Substitutions at an antibody interface with a PTS EIIB type-3 domain-containing protein

The target is a PTS EIIB type-3 domain-containing protein: MNRNKPKIAEQSPKKIFLFDMIFSLISSDGLLQTQRLERKLTHFFQKAQKNVSVKVYDSSQIDKEAKRADILLLTPLLGYAKDKIESQFPEIPVFVISKEEYGTLDVEKIVEKLGTLYK

The starting antibody Fv, numbered sequentially along each chain, is: VH: EVQLVQSGAEVKKPGESLKISCKGSGYISKNDLMGWVRQMPGKGLEWMGDIDPEIGETTYSEKFKVQVTISADKSISTAYLQWSSLKASDTAMYYCARWGRIPPFTPGKVADYWGQGTLVTVSS VL: DIVMTQTPLSLSVTPGQPASISCRSSQSLLNFFDDNLLHWYLQKPGQSPQLLIYKASNRASGVPDRFSGSGSGTDFTLKISRVEAEDVGVYYCSQTLQVPYTFGQGTKVEIK

A model of the two together, with the target as the first chain:
């Protein structure tokens, strides 16, 4: 008899990779805005009951990690690199978070832009 | 509860200008859009465009983007649809609707509240 | 533009009998997160449209459970298990996957 709670999801989550500038100086100040944004995005998808994971990387990890993502999100400071990253990873959508969205942690606007993607 | 109240019916001649309004009350989210939908006599529904009243950003259907202007005044929770020069073919019912977030926390929008409609008649 | 095609365009139903309306889209309405951005509206005679079903299968607040939606991708169905007199009007499917948002032609439901 199958359990009421099925085994862990049969497919891996959709992967959103959030890239920010290298943080060597900022890491000493406690919580970072980008980590706060990641937590709010994760909470949004959990409440929406979507199998989506959000993970933060710094800009030095783009070449190594970005190919495994389904969506690339760039913080405003990394926005200058959008065209280069799109050229490197042409099959992966790339979005730049606006300064206003980032400063106010406007998860709803960010997610709405991502919702314009379709299969 | 969200309510959308539109301005009254209009009878106009070709070439005249017109601005109709949609006043909202009971807004819950700052990310909701106010959109306009046309229904020509005896026909179906056509999305014309929308506006984010917080930032003033508009999106238009290509069919309508040179024919109308969508605007908002967030201080009075009002969106507008405006023609600089009406044509007889603009005769229709015009609805405003709130394009709100789909619960629970779902990406995308849906028109969950509608105004009562404004009938615009343009005839010689 | 995404074309939405409804069948039938007109439906005459005996009170208490079921009704079924089909909506087909010219392309898949699944977004990246596997949401079907397909919605159903009812426009009763002389009234504004009202939301019935969102995301293919979810009833809007206050909508009786005799209304149900199903389908995915390009093929969707609205069912009314037992049609009542208050259910008369024109039913529209609509997509909000991409701009311009588009509607089906409408299905007029009447009581015979």
């Amino acid at each position: 008899m199958n359990r009421n709670k099925p085994k862990i999801a049969e497919q891996s989550p959709k992967k959103i990779f959030l890239f920010d500038m290298i943080f060597s100086l900022i890491s000493s100040d406690g919580l970072l805005q980008t980590q706060r944004l990641e937590r709010k995005l994760t909470h949004f998808f959990q409440k929406a009951q979507k199998n989506v994971s959000v993970k933060v990387y710094d800009s030095s990890q783009i070449d190594k990690e970005a190919k495994r993502a389904d969506i690339l999100l760039l913080t405003p400071l990394l926005g200058y690199a959008k065209d280069k990253i799109e050229s490197q990873f042409p099959e992966i959508p790339v979005f730049v978070i606006s300064k206003e969205e980032y400063g106010t942690l406007d998860v709803e606007k960010i997610v709405e832009k991502l919702g314009t993607l379709y299969k | 509860e969200v309510q959308l109240v539109q301005s009254g019916a209009e009878v106009k001649k070709p070439g005249e200008s017109l601005k109709i309004s949609c006043k909202g009350s009971g807004y819950i989210s700052k990310n909701d859009l106010m959109g306009w939908v046309r229904q020509m006599p005896g026909k179906g529904l056509e999305w014309m465009g929308d506006i984010d009243p917080e930032i003033g950003e508009t999106t238009y259907s290509e069919k309508f983007k040179v024919q109308v202007t969508i605007s908002a005044d967030k201080s009075i929770s009002t969106a507008y649809l405006q023609w600089s020069s009406l044509k007889a073919s603009d005769t229709a019912m015009y609805y405003c609707a709130r394009w709100g977030r789909i619960p629970p926390f779902t990406p995308g929008k849906v028109a969950d509240y509608w105004g009562q409609g404004t009938l615009v008649t343009v005839s010689s | 533009d995404i074309v939405m095609t409804q069948t039938p365009l007109s439906l005459s139903v005996t009170p208490g009998q079921p009704a079924s309306i089909s909506c087909r889209s010219s392309q898949s309405l699944l977004n990246f997160f596997d949401d079907n951005l397909l919605h159903w509206y009812l426009q009763k005679p002389g009234q504004s449209p009202q939301l019935l079903i969102y995301k293919a299968s979810n009833r809007a607040s206050g909508v009786p459970d005799r209304f149900s939606g199903s389908g995915s991708g390009t093929d969707f169905t609205l069912k009314i298990s037992r049609v009542e007199a208050e259910d008369v009007g024109v039913y529209y499917c609509s997509q909000t996957l991409q701009v311009p948002y588009t509607f089906g032609q409408g299905t007029k439901v009447e009581i015979k």

All structures are modeled, and the effects on binding are estimates that no experiment has tested.

The first variant, heavy-chain Phe105Asn + light-chain Val99Thr, has far lower predicted affinity than its parent, the starting design. Phe105 rests against target Phe44 and Lys47, whereas Val99 makes no consistent contact. The variant cannot be placed reliably, but exchanging an aromatic ring for a small amide probably removes useful hydrophobic packing.

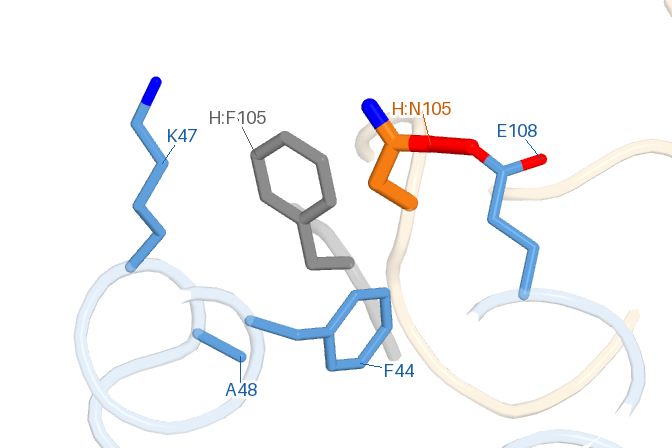
Heavy-chain Phe105Asn near target Phe44 and Lys47, with the old side chain gray, the new one orange and target residues blue. In every panel, a dashed line is a polar contact in that particular model; some don't hold up in repeat predictions, and the text doesn't count them.

Heavy-chain Lys109Arg + light-chain Phe33Trp is expected to hurt greatly. Lys109 lies against target Glu112, and Phe33 fits among target Phe45, Val52, Leu114 and Gly115. Both substitutions conserve chemical class, yet the binding mode becomes uncertain. Tryptophan may be too large for this site, though arginine could also contribute.

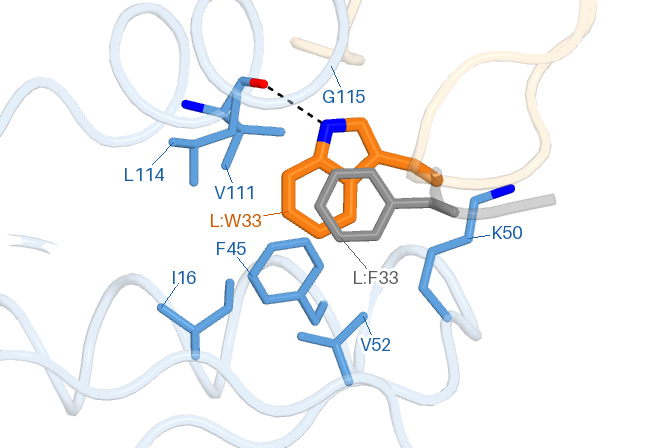
Light-chain Phe33Trp among target Phe45, Val52, Leu114 and Gly115.

Heavy-chain Thr106Phe + light-chain Leu97Trp leaves predicted affinity about level. The binder shifts, and Trp97 trades leucine's contact with target Tyr118 for Gly115, Thr116 and Leu117, including a backbone hydrogen bond to Leu117. Phe106, like threonine, only grazes the target. The added bulk seems to rearrange contacts without net benefit, and the parent is retained.

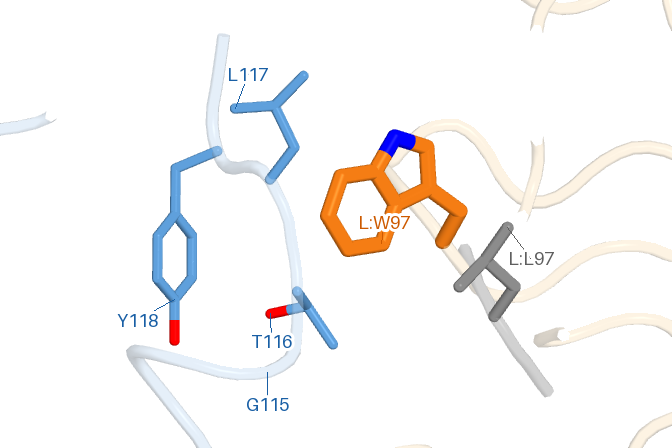
Light-chain Leu97Trp beside target Gly115 through Tyr118.

Heavy-chain Arg101Glu + light-chain Asp35Ser comes out far behind in the prediction. The parent has salt bridges from Arg101 to target Glu108 and from Asp35 to target Lys50. No dependable complex emerges, but glutamate would plausibly be repelled by Glu108, while serine offers Lys50 no countercharge.

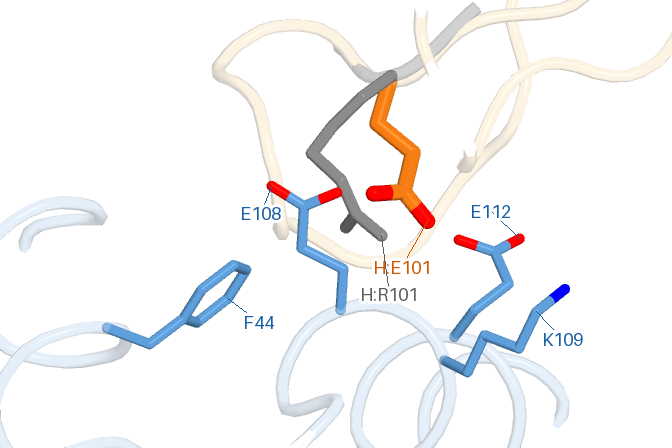
Heavy-chain Arg101Glu, superimposed on the parent's pose, near target Glu108 and Glu112.

With heavy-chain Gly108His + light-chain Asn31Trp, predicted affinity is much lower. The Gly108 backbone hydrogen-bonds to target Glu112, and Asn31 brushes the target's C-terminal tail. Large rings may crowd these sites or distort the loops, although the variant's geometry is unresolved.

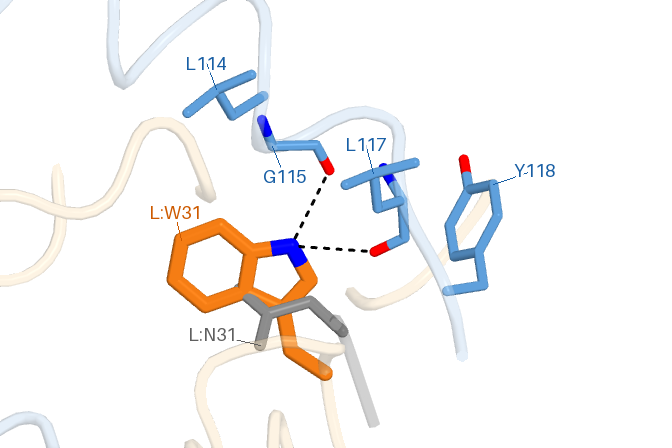
Light-chain Asn31Trp near target Gly115, Leu117 and Tyr118.

Light-chain Leu97Val + Gln98Glu is expected to hurt severely. Both original residues engage target Tyr118, leucine through packing and glutamine through a hydrogen bond. A shorter side chain and a new charge may loosen this hold on the tail, but the model is too uncertain to show how.

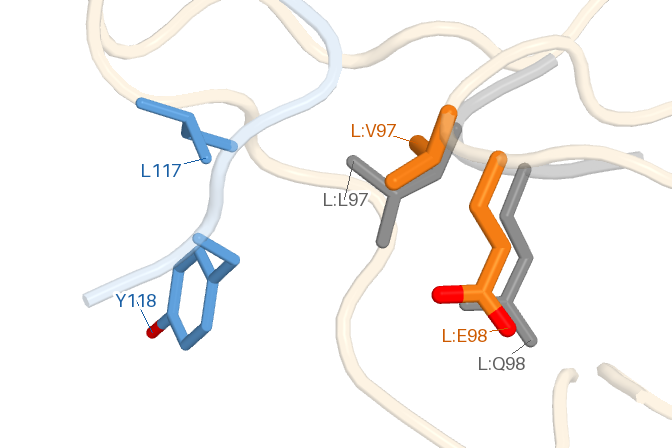
Light-chain Leu97Val + Gln98Glu beside target Leu117 and Tyr118.

Heavy-chain Pro104Phe + light-chain Leu97Tyr comes out behind in the prediction. Pro104 has no persistent partner, Leu97 meets target Tyr118, and the new contacts cannot be assigned. Since an earlier variant tolerates tryptophan at position 97, bulk alone is a weak explanation; losing proline's restraint on CDR-H3 may matter.

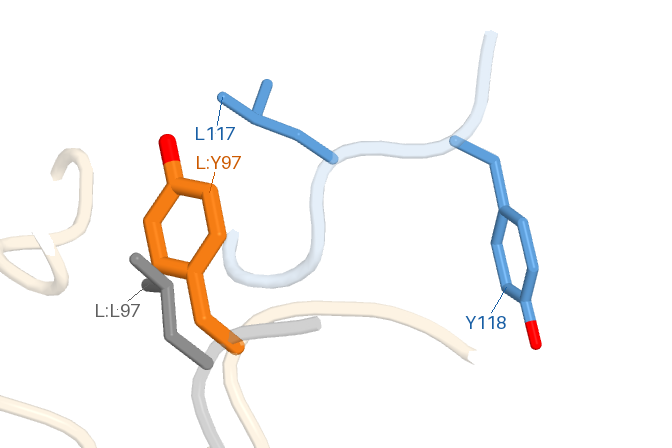
Light-chain Leu97Tyr beside target Leu117 and Tyr118.

Heavy-chain Asn31Leu + light-chain Asp34Gln lowers predicted affinity. Leucine cannot reproduce asparagine's side-chain hydrogen bond to target Glu108, nor glutamine the aspartate's salt bridge to target Lys119. Either loss could contribute, and the variant has no well-defined placement.

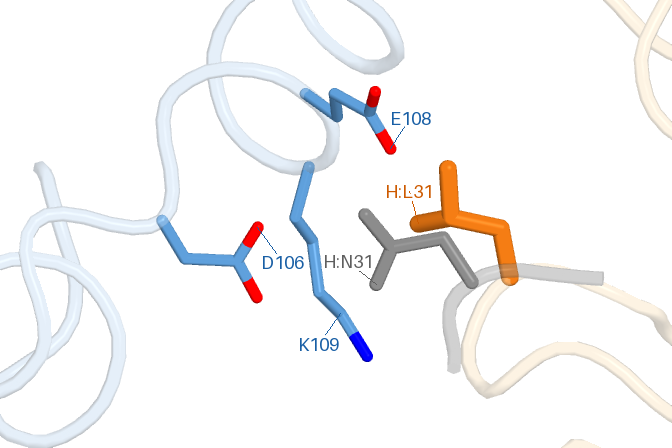
Heavy-chain Asn31Leu near target Asp106, Glu108 and Lys109.

Heavy-chain Arg101Val + Thr106Pro is expected to help and becomes the parent. Val101 gives up the salt bridge to target Glu108, but Pro106 settles against target Phe44 and Val111, whereas threonine only skims the surface. Neighboring heavy-chain Phe105 leaves target Lys47 and gains Phe45, Lys50 and Val111. Proline may shape the loop for hydrophobic packing that outweighs the lost charge pair, although neither substitution is tested alone.

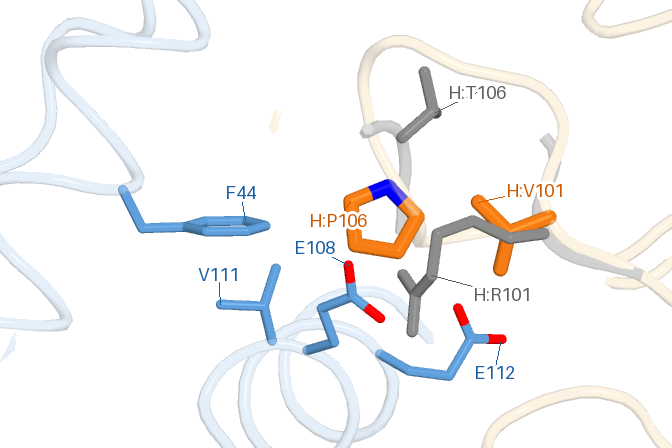
Heavy-chain Arg101Val + Thr106Pro near target Phe44, Glu108 and Val111, with the earlier binder superimposed on the new pose.

Light-chain Asp35Glu + Val99Thr falls far behind this parent in the prediction. Glu35 preserves the salt bridge to target Lys50, and position 99 remains unengaged. Heavy-chain Pro106 and Pro107 lose target Val111 and Gly115, respectively, while heavy-chain Lys109 gains a salt bridge to target Glu112. These modest changes do not readily explain so large a drop.

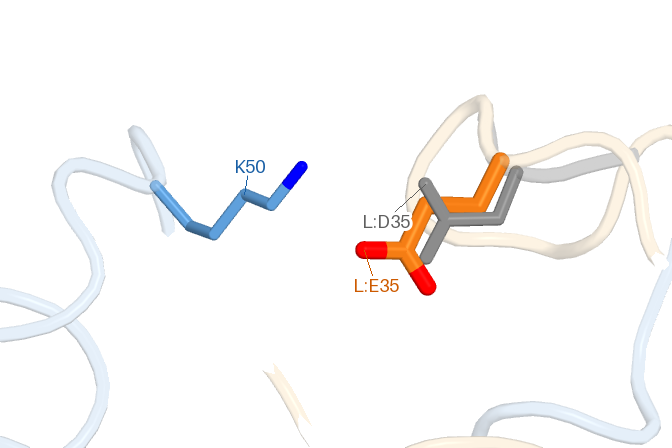
Light-chain Asp35Glu beside target Lys50.

For light-chain Phe32Tyr + Leu97Gln, predicted affinity is far lower. Phe32 nestles among target Lys14, Ile16, Asp70 and Ile71, and Leu97 now contacts target Leu117 through packing and a backbone hydrogen bond. Added polar groups may suit these partly nonpolar sites poorly, though no reliable structure confirms this.

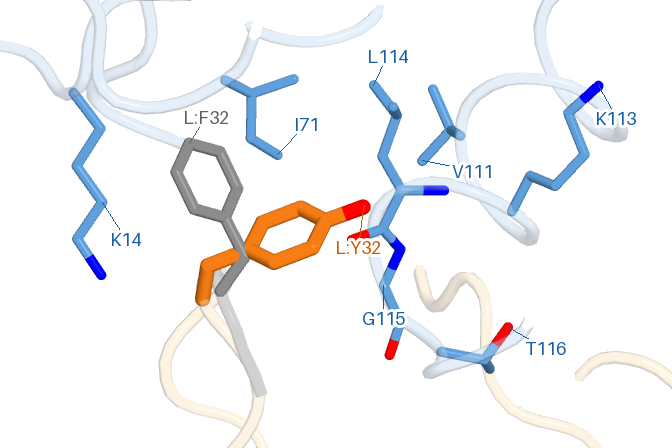
Light-chain Phe32Tyr, superimposed on the parent's pose, with target Lys14, Ile71 and Leu114.

Heavy-chain Phe105Trp + Lys109Glu is expected to hurt considerably. Phe105 sits among target Phe44, Phe45, Ala48, Lys50 and Val111, where a larger ring may not fit. Heavy-chain Lys109 adjoins target Glu112, which would probably repel glutamate. The variant's orientation is uncertain, and either effect could dominate.

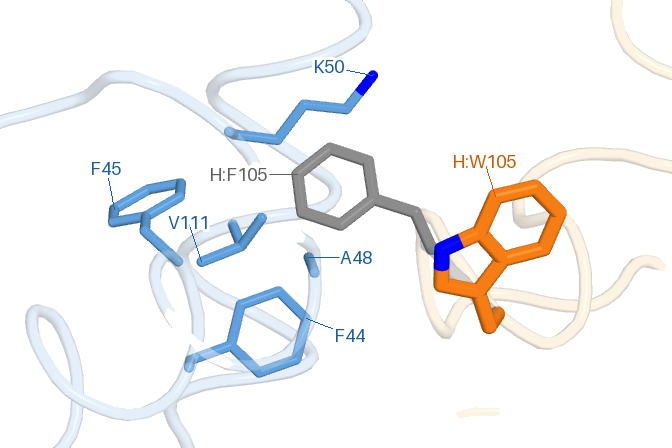
Heavy-chain Phe105Trp among target Phe44, Phe45, Ala48, Lys50 and Val111.

Heavy-chain Asn31Asp + Pro107Asp comes out ahead in the prediction, and both substitutions are carried forward. Asp31 exchanges a hydrogen bond to target Glu108 for a salt bridge to target Lys109. Asp107 only brushes target Val111 and Gly115, where proline packs. However, target Glu112 gains a backbone hydrogen bond with heavy-chain Pro106 and a salt bridge with heavy-chain Lys109, suggesting that removing Pro107 lets the loop settle differently.

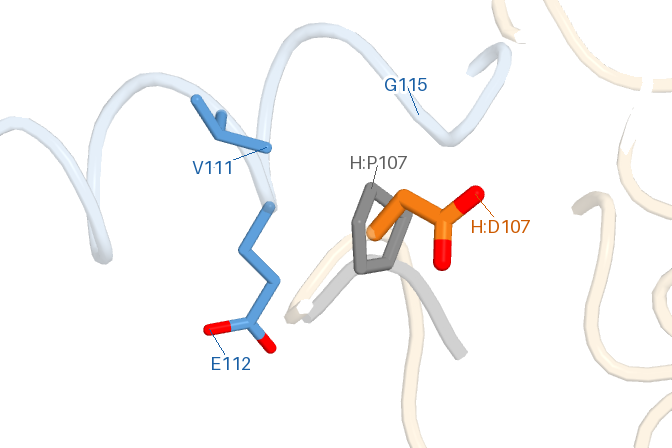
Heavy-chain Pro107Asp near target Val111, Glu112 and Gly115.

Heavy-chain Asp107His + light-chain Phe33Met comes out far behind in the prediction. Asp107 has only glancing contacts, but Phe33 is surrounded by target Phe45, Lys50, Val52, Val111, Leu114 and Gly115. Flexible methionine may fill this pocket less well than a flat ring does. With no trustworthy structure for the variant, a cost from histidine cannot be excluded.

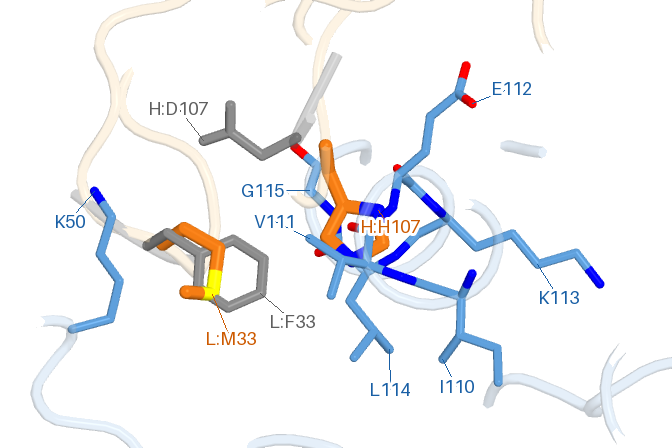
Heavy-chain Asp107His + light-chain Phe33Met, superimposed on the parent's pose, near target Lys50, Val111, Glu112 and Leu114.

Heavy-chain Asp31Asn + light-chain Val99Thr has higher predicted affinity and becomes the parent. The restored Asn31 loses the salt bridge to target Lys109. Unlike valine, Thr99 engages the target's tail, lying against Tyr118 and hydrogen-bonding to the backbones of Leu117 and Lys119. These contacts plausibly explain the gain, but Val99Thr also occurs in two much poorer variants, so any benefit seems to depend on the accompanying residues.

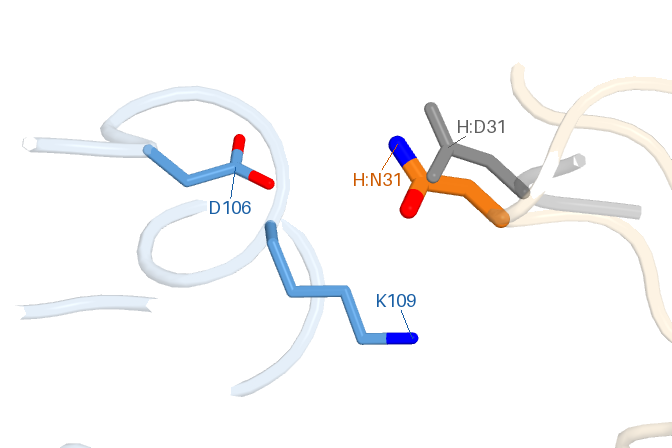
Heavy-chain Asp31Asn near target Asp106 and Lys109.

Heavy-chain Lys109Asn + light-chain Thr99Ala is expected to hurt greatly. Asn109 stays near target Glu112 but loses lysine's packing and salt bridge, and Ala99 keeps none of threonine's contacts with the tail. Both the positive charge and the hydroxyl group probably matter, although their shares cannot be separated.

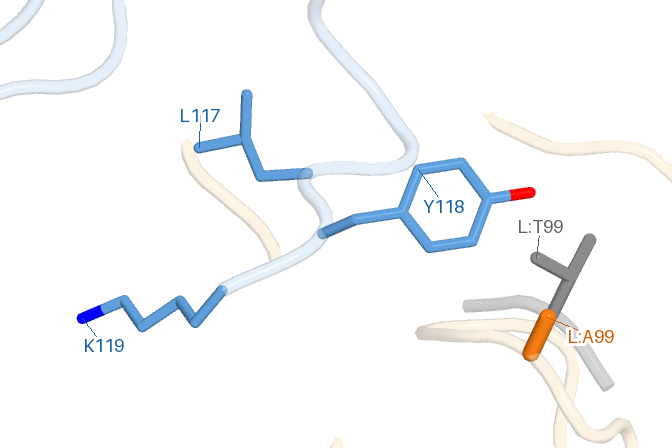
Light-chain Thr99Ala beside target Leu117, Tyr118 and Lys119.

The best design overall carries heavy-chain Arg101Val + Thr106Pro + Pro107Asp and light-chain Val99Thr. Its interface is confidently modeled, and its predicted affinity is far higher than that of the starting design. Its sequence is: VH: EVQLVQSGAEVKKPGESLKISCKGSGYISKNDLMGWVRQMPGKGLEWMGDIDPEIGETTYSEKFKVQVTISADKSISTAYLQWSSLKASDTAMYYCARWGVIPPFPDGKVADYWGQGTLVTVSS VL: DIVMTQTPLSLSVTPGQPASISCRSSQSLLNFFDDNLLHWYLQKPGQSPQLLIYKASNRASGVPDRFSGSGSGTDFTLKISRVEAEDVGVYYCSQTLQTPYTFGQGTKVEIK

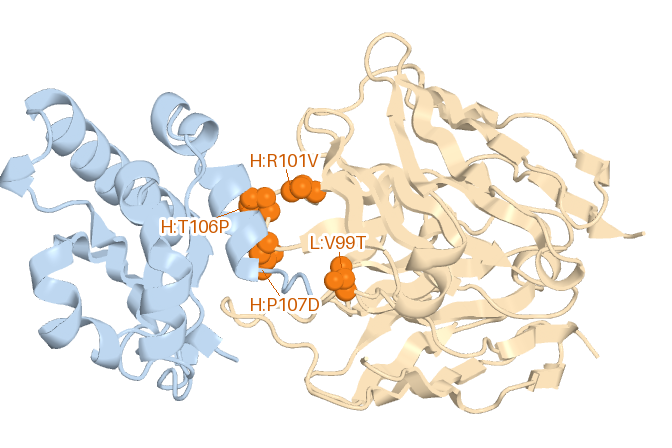
The final complex, with the target pale blue, the binder pale orange and the side chains that differ from the start as orange spheres.

Against this target, the predictions favor a hydrophobic core built on three phenylalanines: heavy-chain Phe105 against target Phe44 and Phe45, light-chain Phe32 against target Ile16 and Ile71, and light-chain Phe33 against target Val52 and Leu114. Every variant that replaces one of them falls far behind, even with another aromatic residue, although each also carries a second substitution. In CDR-H3, the favored combination places proline at position 106 against target Phe44 and Val111, with valine at 101 and aspartate at 107.

Around this core, the models favor lysine at heavy-chain 109 opposite target Glu112, and aspartates at light-chain 34 and 35 opposite target Lys14 and Lys50. Salt bridges from heavy-chain Lys30 and Asp52 to target Asp106 and Lys109 also appear, but no variant tests them. The target's tail is best held by light-chain Leu97, Gln98 and, in the final setting, Thr99, which together supply packing and hydrogen bonds to its backbone. With the caution that all substitutions come in pairs, the predictions argue against glutamate at heavy-chain 101 or 109, large rings at heavy-chain 108 or light-chain 31, and the assumption that a chemically conservative exchange is harmless.